The target was the crossover junction endodeoxyribonuclease RuvC from Chlamydiota.

Target sequence: MYKKPSLVILGIDPGTKKSGYGIIKVEHPRLEPLDFGVITPPFHTDSNHCYLVLFNSFEKLLKAYKPDAVSIETQFVDKNVKSAFKVAMARSMAIITAARQNIPVFEYAPKKAKLAVVGNGSASKNQVQKMVQLILKLSSIPEPEDASDALALAICHANTLHFNVKHKSHV

Starting nanobody, numbered sequentially rather than by an antibody scheme: QLQLVESGGGLVQAGGSMRLSCAASGFKDIRAMGWHRQAPGKQRELVAKINRLGTLYDDSVKGRFTISRDNTKNTVYLQMNSLKVEDTAVYYCAANVSEGGGLDQYWGQGTQVTVSS

A model of the two together, with the target as the first chain:
């Protein structure tokens, strides 16, 4: 019995105002969407409570779907150091919750995720959303954009795993 | 106010069938509903889940159990066929909701399913 195992991948596009999530089941060549959406901590909440909302929400997702891997966007330092730290804290909530569940985390740059989904690392947001819809056979473009970005990260990891399996030397 | 009301549990012989139901009331934004089970000495595990995108089953029950939802969206069913002794557990209805900008999960009281040989 040597069929490839099915895998569940949780993609996360972290942010303090909106964090996108997308969950897919992988049975190559088939990708099946299981869930997607956003976490939007309350507008007037201080930063520490926002991180708590994210922590609790990611923990619920991980327990609900028990993914084999988390795919998350790579942190880049931009010109706004304060904003970069807030995004890093939001990312950390996903990383810490995954670590508590012994779920490996894999990081992907936005350019790599676009390349995996569209075949073009410079693809527009609209192109990414449309290709995510097509790949996952969704009835409509996944909304909001943050959820589509999270699904794209999950697809990116699925494609990376498939490529690595095909090109590994024999064990 | 917020309620998940389960029904349908009981005693059944191996190879038999049983149908569980769960009605949800008072929830604003249910994203998914499903069934989990907990056998003595074991952790609570997912059995089946249904949302707007489809269904998800644990491998141990795939092909034997079917989750479904009525047209009103707030009641889910678990049809359990070809029951095995290892299916014996307390079965809990769960609702995954969007609440206060985050995600949360609510549970029913549980219903005992006992499969005798």
């Amino acid at each position: 019995m040597y069929k490839k195992p099915s895998l569940v991948i949780l993609g996360i596009d972290p942010g303090t105002k909106k964090s996108g999530y997308g969950i897919i089941k992988v049975e190559h060549p088939r990708l099946e969407p299981l869930d997607f959406g956003v976490i939007t901590p309350p507008f007037h909440t201080d930063s520490n409570h926002c991180y708590l909302v994210l922590f609790n929400s990611f923990e619920k997702l991980l327990k609900a779907y028990k993914p084999d891997a988390v795919s998350i966007e790579t942190q880049f330092v931009d010109k706004n150091v304060k904003s970069a730290f807030k995004v890093a804290m939001a990312r950390s909530m996903a990383i810490i919750t995954a670590a508590r569940q012994n779920i490996p985390v894999f990081e992907y740059a936005p350019k790599k995720a676009k390349l995996a989904v569209v075949g073009n690392g410079s693809a527009s947001k609209n192109q990414v959303q449309k290709m995510v819809q097509l790949i996952l056979k969704l009835s409509s473009i996944p909304e909001p954009e943050d959820a589509s970005d999270a699904l794209a990260l999950a697809i990116c990891h699925a494609n990376t795993l498939h490529f690595n399996v095909k090109h590994k030397s024999h064990v | 106010q917020l309620q998940l009301v389960e029904s349908g549990g009981g005693l059944v012989q191996a190879g038999g069938s049983m149908r569980l139901s769960c009605a949800a009331s008072g929830f604003k934004d249910i994203r998914a509903m499903g069934w989990h089970r907990q056998a003595p000495g074991k952790q609570r595990e997912l059995v089946a889940k249904i949302n707007r995108l489809g269904t998800l089953y644990d491998d141990s029950v795939k092909g034997r159990f079917t989750i479904s939802r009525d047209n009103t969206k707030n009641t889910v069913y678990l049809q359990m066929n070809s029951l095995k002794v290892e299916d014996t557990a307390v079965y809990y209805c769960a609702a995954n909701v969007s609440e206060g900008g985050g995600l949360d999960q609510y549970w029913g009281q549980g219903t005992q399913v006992t499969v005798s040989s």

None of these binders was made or tested; all structures and binding effects are predictions.

Under G100E, the interface was predicted to become weaker than in the starting design. The binder's Gly100, in CDR3, had only grazed the target's Pro42. With a charged glutamate there, the nanobody could not be placed reliably on the target, leaving no new contacts to interpret. The starting design remained the running best.

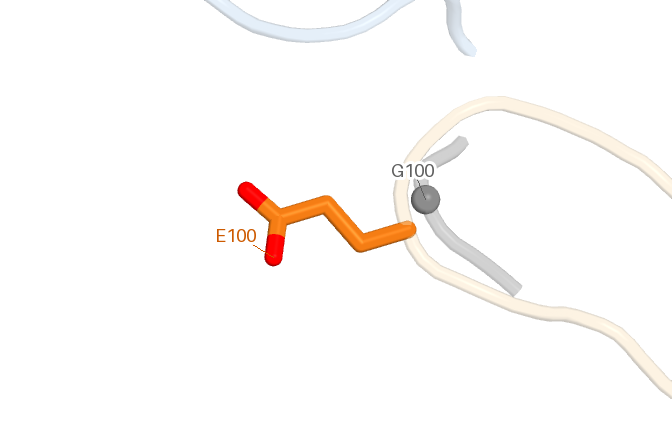
Close-up of G100E, with the old side chain gray and the new one orange; target residues, blue in close-ups, are too distant to appear here. These views use one predicted model apiece and draw its polar contacts as dashes; only those that persist from model to model count as bonds in the text.

For L53F, in CDR2, predicted binding was weakened relative to the running best. Leu53 had rested against the target's strand residues Pro33, Asp35 and Phe36. The phenylalanine variant had no dependable bound structure, so the cause remained unclear, and the mutation was dropped.

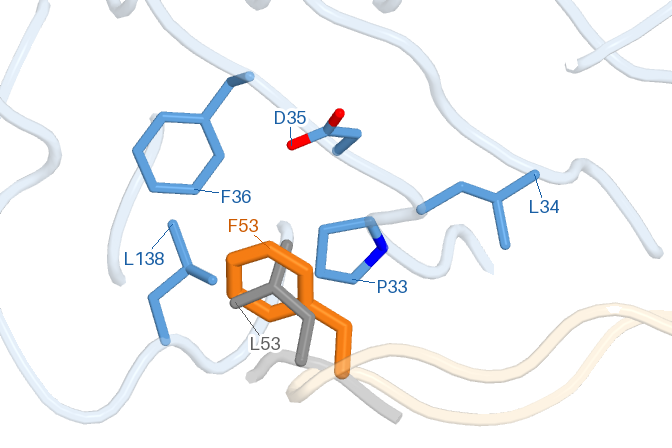
Close-up of L53F with target residues Pro33, Leu34, Asp35, Phe36 and Leu138.

Owing to G100F, the modelled complex weakened. A large aromatic side chain replaced the CDR3 glycine that had just brushed the target's Pro42. Aromatic rings often stack well on proline, but this variant's binding position was too uncertain to establish such a contact. It was not kept.

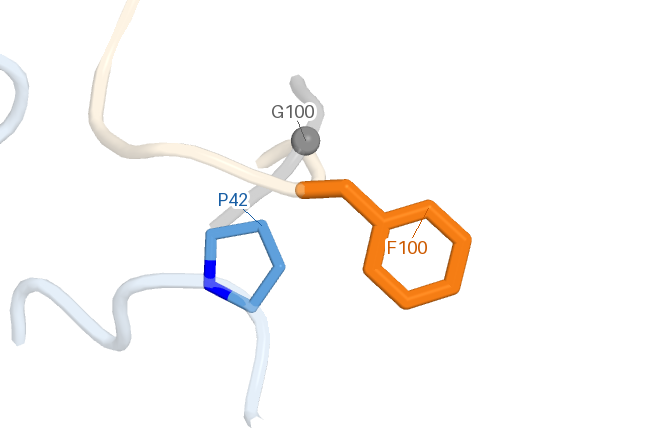
Close-up of G100F with the target's Pro42.

Computationally, the binder carrying T55H bound unfavorably compared with the running best. Thr55, in CDR2, had made only marginal contact with the target's Glu32. Histidine can pair with a carboxylate, but no trustworthy arrangement of the complex emerged. The contacts did not explain the loss, and threonine stayed.

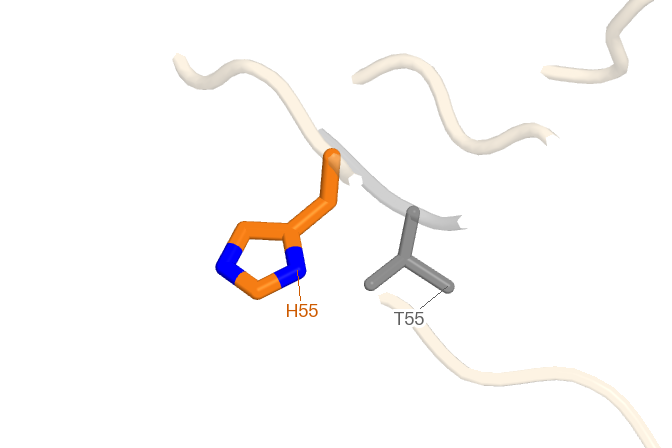
Close-up of T55H, with no target residue near enough to be drawn.

The G100S variant was predicted to bind the target worse, and it was set aside. Glycine's faint contact with the target's Pro42 again gave way to an uncertain placement. Since small, polar serine lost ground as glutamate and phenylalanine had, CDR3 may have needed glycine here for its backbone freedom or its lack of a side chain.

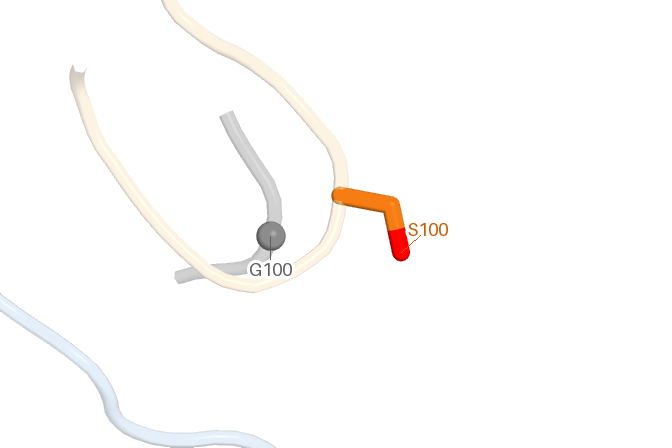
Close-up of G100S, laid onto the earlier design's pose, with no target residue near enough to be drawn.

Under R31Y, the computed interface became weaker. Arg31, in CDR1, had formed a salt bridge with the target's Asp35 and hydrogen bonds to its Tyr21 and the backbone of its Phe36. The tyrosine variant could not be positioned with confidence. Its long, rigid ring may have been poorly shaped to meet those polar partners, and arginine was retained.

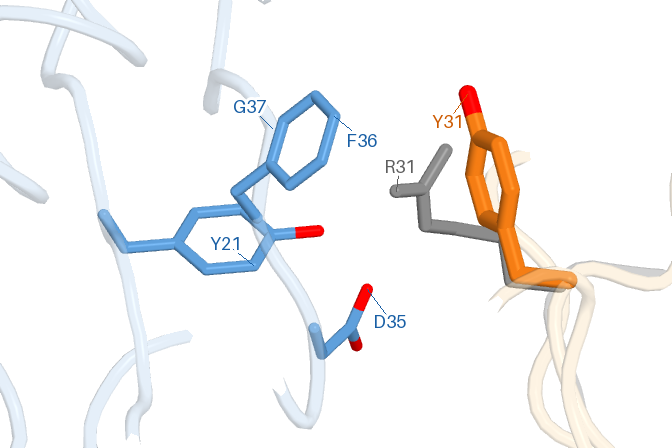
Close-up of R31Y, laid onto the earlier design's pose, with target residues Tyr21, Asp35, Phe36 and Gly37.

For N96L, predicted binding was greatly improved relative to the running best. Asn96, in CDR3, had scarcely reached Ala64 on the target's helix, whereas leucine packed against it. Elsewhere, the binder's Lys49 gained packing on Ala64 and a hydrogen bond to its backbone, and the binder's Asn51 gained a hydrogen bond to the target's Tyr65. A nonpolar side chain probably suited alanine's methyl group better than an amide did, and may have helped CDR2 settle against the same helix. This variant became the running best.

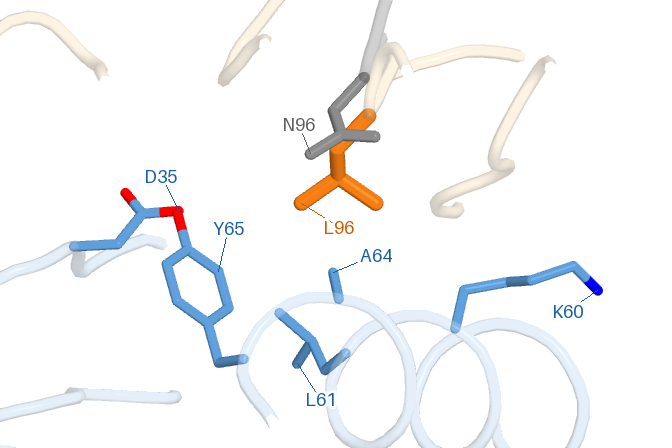
Close-up of N96L with target residues Asp35, Lys60, Leu61, Ala64 and Tyr65.

Owing to Q105D, the predicted complex strengthened. Gln105, in CDR3, had lain against the target's Ala64. Aspartate instead packed against the target's Lys60 and formed salt bridges with Lys60 and Lys63. These lysines sat about a helical turn apart, and placing a negative charge within reach of both was the likely source of the gain. Q105D was carried forward with N96L.

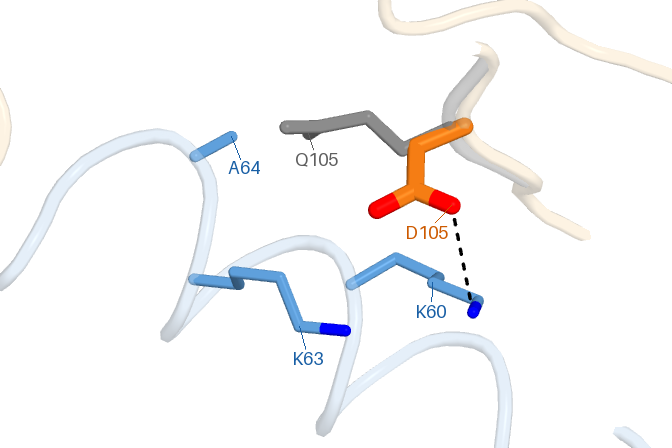
Close-up of Q105D with target residues Lys60, Lys63 and Ala64.

Computationally, the binder carrying L103V bound comparably to the running best. Leu103, in CDR3, had contacted the target's Tyr21, Ser57 and Leu61, with a hydrogen bond from its own backbone to Ser57. The shorter valine kept all of this except the Tyr21 contact, which suggested that reaching the tyrosine mattered little. The running best kept leucine.

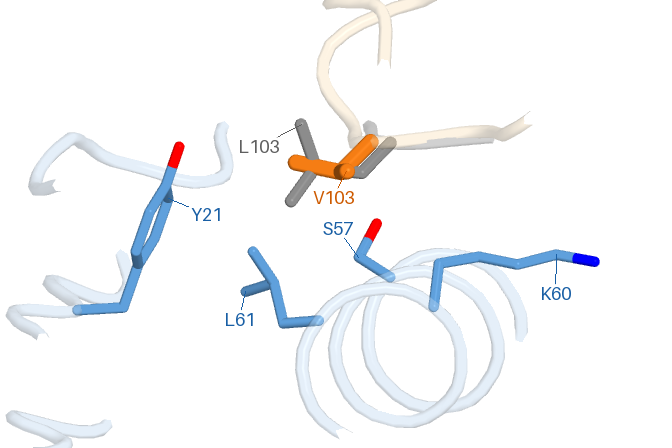
Close-up of L103V with target residues Tyr21, Ser57, Lys60 and Leu61.

The G101L variant was predicted to bind the target far worse. Gly101, in CDR3, had made a backbone-to-backbone hydrogen bond with the target's Thr40. Leucine preserved it and added packing on the target's Pro42, while the binder's Leu103 gained contact with the target's Ile39. These contacts did not account for the large loss; a side chain here may have strained the loop. The mutation was discarded.

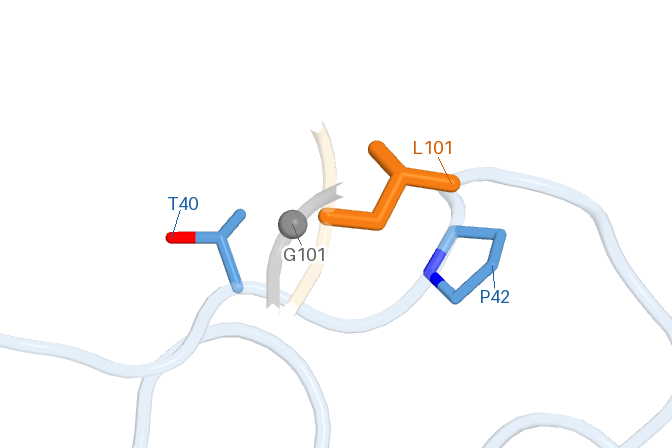
Close-up of G101L with target residues Thr40 and Pro42.

Under L53F, now in the binder carrying N96L and Q105D, the predicted interface became neither clearly stronger nor weaker. Leu53 had lain along the target's Pro33, Leu34, Asp35 and Phe36. Phenylalanine held those contacts and also reached the target's Leu138, without evident benefit, so leucine stayed. The same mutation had hurt the starting design, suggesting that its effect depended on how well the rest of the interface was anchored.

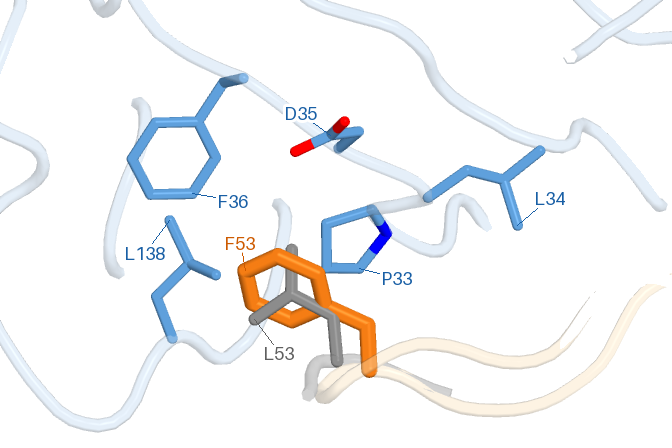
Close-up of L53F with the target's Pro33, Leu34, Asp35, Phe36 and Leu138.

For G101P, computed binding was weakened relative to the running best. Proline packed against the target's Pro42, but the backbone hydrogen bond to the target's Thr40 disappeared. Proline lacks an amide hydrogen and restricts the backbone, either of which could have broken that bond. Because leucine had kept the bond and still fared badly, glycine's small size or flexibility seemed the better common explanation. Gly101 was retained.

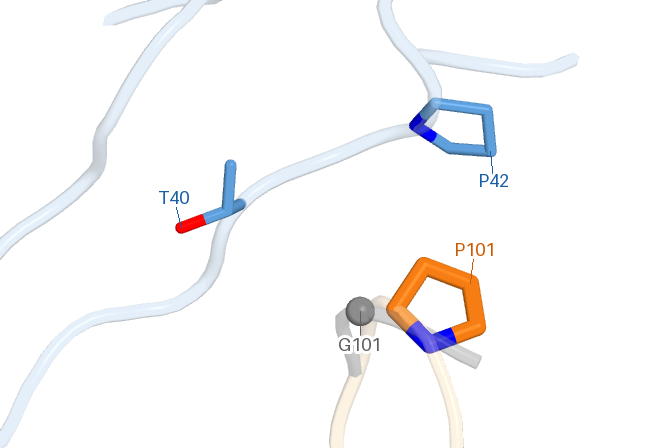
Close-up of G101P with target residues Thr40 and Pro42.

Owing to L103W, the modelled complex weakened sharply. Tryptophan kept leucine's contacts with the target's Tyr21, Ser57 and Leu61, including the backbone hydrogen bond to Ser57, and added the target's Ile39. The contacts alone gave no reason for the drop. As the smaller valine had been tolerated, the indole ring was plausibly too bulky for this site between the target's helix and strands. The mutation was not carried forward.

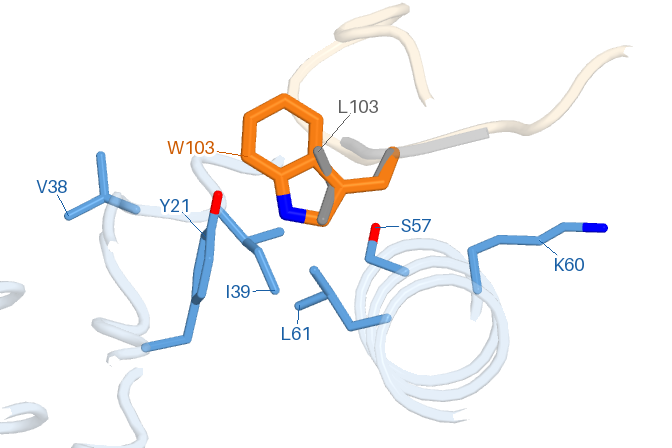
Close-up of L103W with target residues Tyr21, Val38, Ile39, Ser57, Lys60 and Leu61.

Computationally, the binder carrying R31H bound about as well as the running best. Histidine gave up arginine's salt bridge with the target's Asp35 and its hydrogen bond to the backbone of the target's Phe36. It still hydrogen-bonded to the target's Tyr21, and it both hydrogen-bonded to and packed against Asp35. Well-placed hydrogen bonds from a compact ring could apparently stand in for the charge pair. With no advantage to the change, Arg31 stayed.

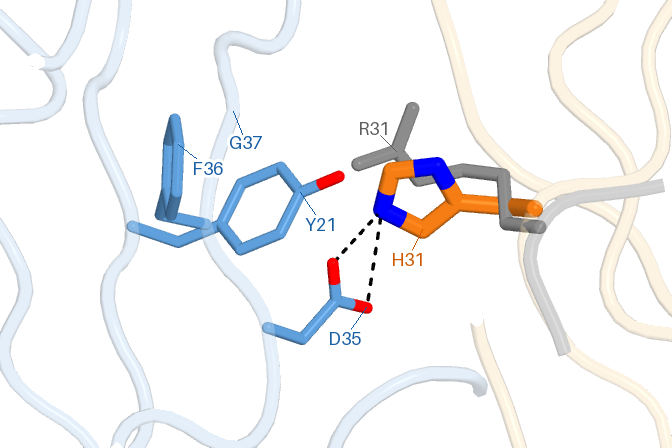
Close-up of R31H with target residues Tyr21, Asp35, Phe36 and Gly37.

The N51A variant was predicted to bind the target far better. Asn51, in CDR2, had hydrogen-bonded to the target's Tyr65 and Leu34 backbone, whereas alanine packed against both residues. The binder's Arg52 and Leu53 each gained a backbone-to-backbone hydrogen bond with Leu34, although Leu53 lost its contact with the target's Asp35. The smaller side chain probably let CDR2 pair directly with the target strand, whose backbone asparagine had previously engaged. The mutation was kept.

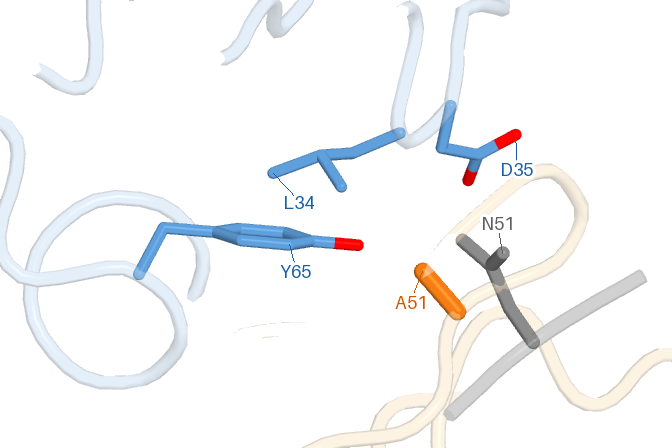
Close-up of N51A with target residues Leu34, Asp35 and Tyr65.

The best design overall combined N51A, N96L and Q105D. It was predicted to bind far better than the starting nanobody, and its interface was modelled with confidence.

Final sequence: QLQLVESGGGLVQAGGSMRLSCAASGFKDIRAMGWHRQAPGKQRELVAKIARLGTLYDDSVKGRFTISRDNTKNTVYLQMNSLKVEDTAVYYCAALVSEGGGLDDYWGQGTQVTVSS

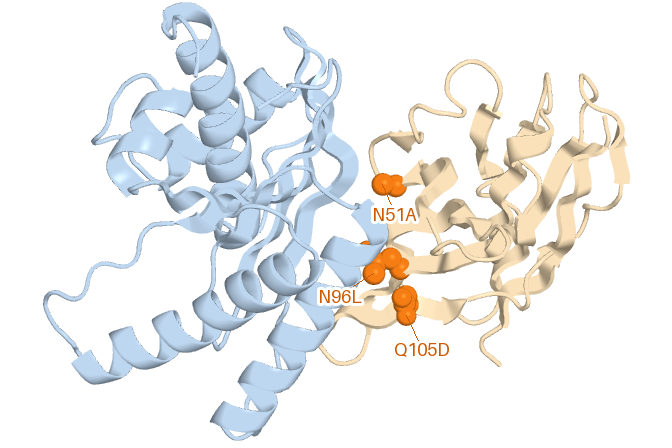
The whole final complex, with the target pale blue, the binder pale orange and the side chains changed by N51A, N96L and Q105D as orange spheres.

Taken together, the predictions favored a binder that engaged both the target's helix from Ser57 to Tyr65 and its strand from Pro33 to Phe36. On the helix side, they favored an acidic residue at binder position 105, facing the target's Lys60 and Lys63, and nonpolar leucine at 96, which first met the target's Ala64 and lay against its Lys60 in the final complex. Binder position 103 suited a moderately sized aliphatic side chain, either leucine or valine. The binder's Lys49 and Trp107 also contacted this helix but were never varied.

On the strand side, the predictions favored a small alanine at binder position 51, with the backbones of residues 52 and 53 bonded to the target's Leu34. Position 53 was served by leucine, with phenylalanine tolerated in the binder carrying N96L and Q105D. Position 31 suited arginine or histidine, each able to make polar contacts with the target's Tyr21 and Asp35.

The predictions argued against tryptophan at binder position 103 and against replacing Gly101, whose backbone bonded to the target's Thr40. At least in the starting design, they also disfavored tyrosine at 31, histidine at 55 and every replacement tried for Gly100. None of the bulkier residues tried at 53, 101 or 103 improved predicted binding, even when they touched more of the target.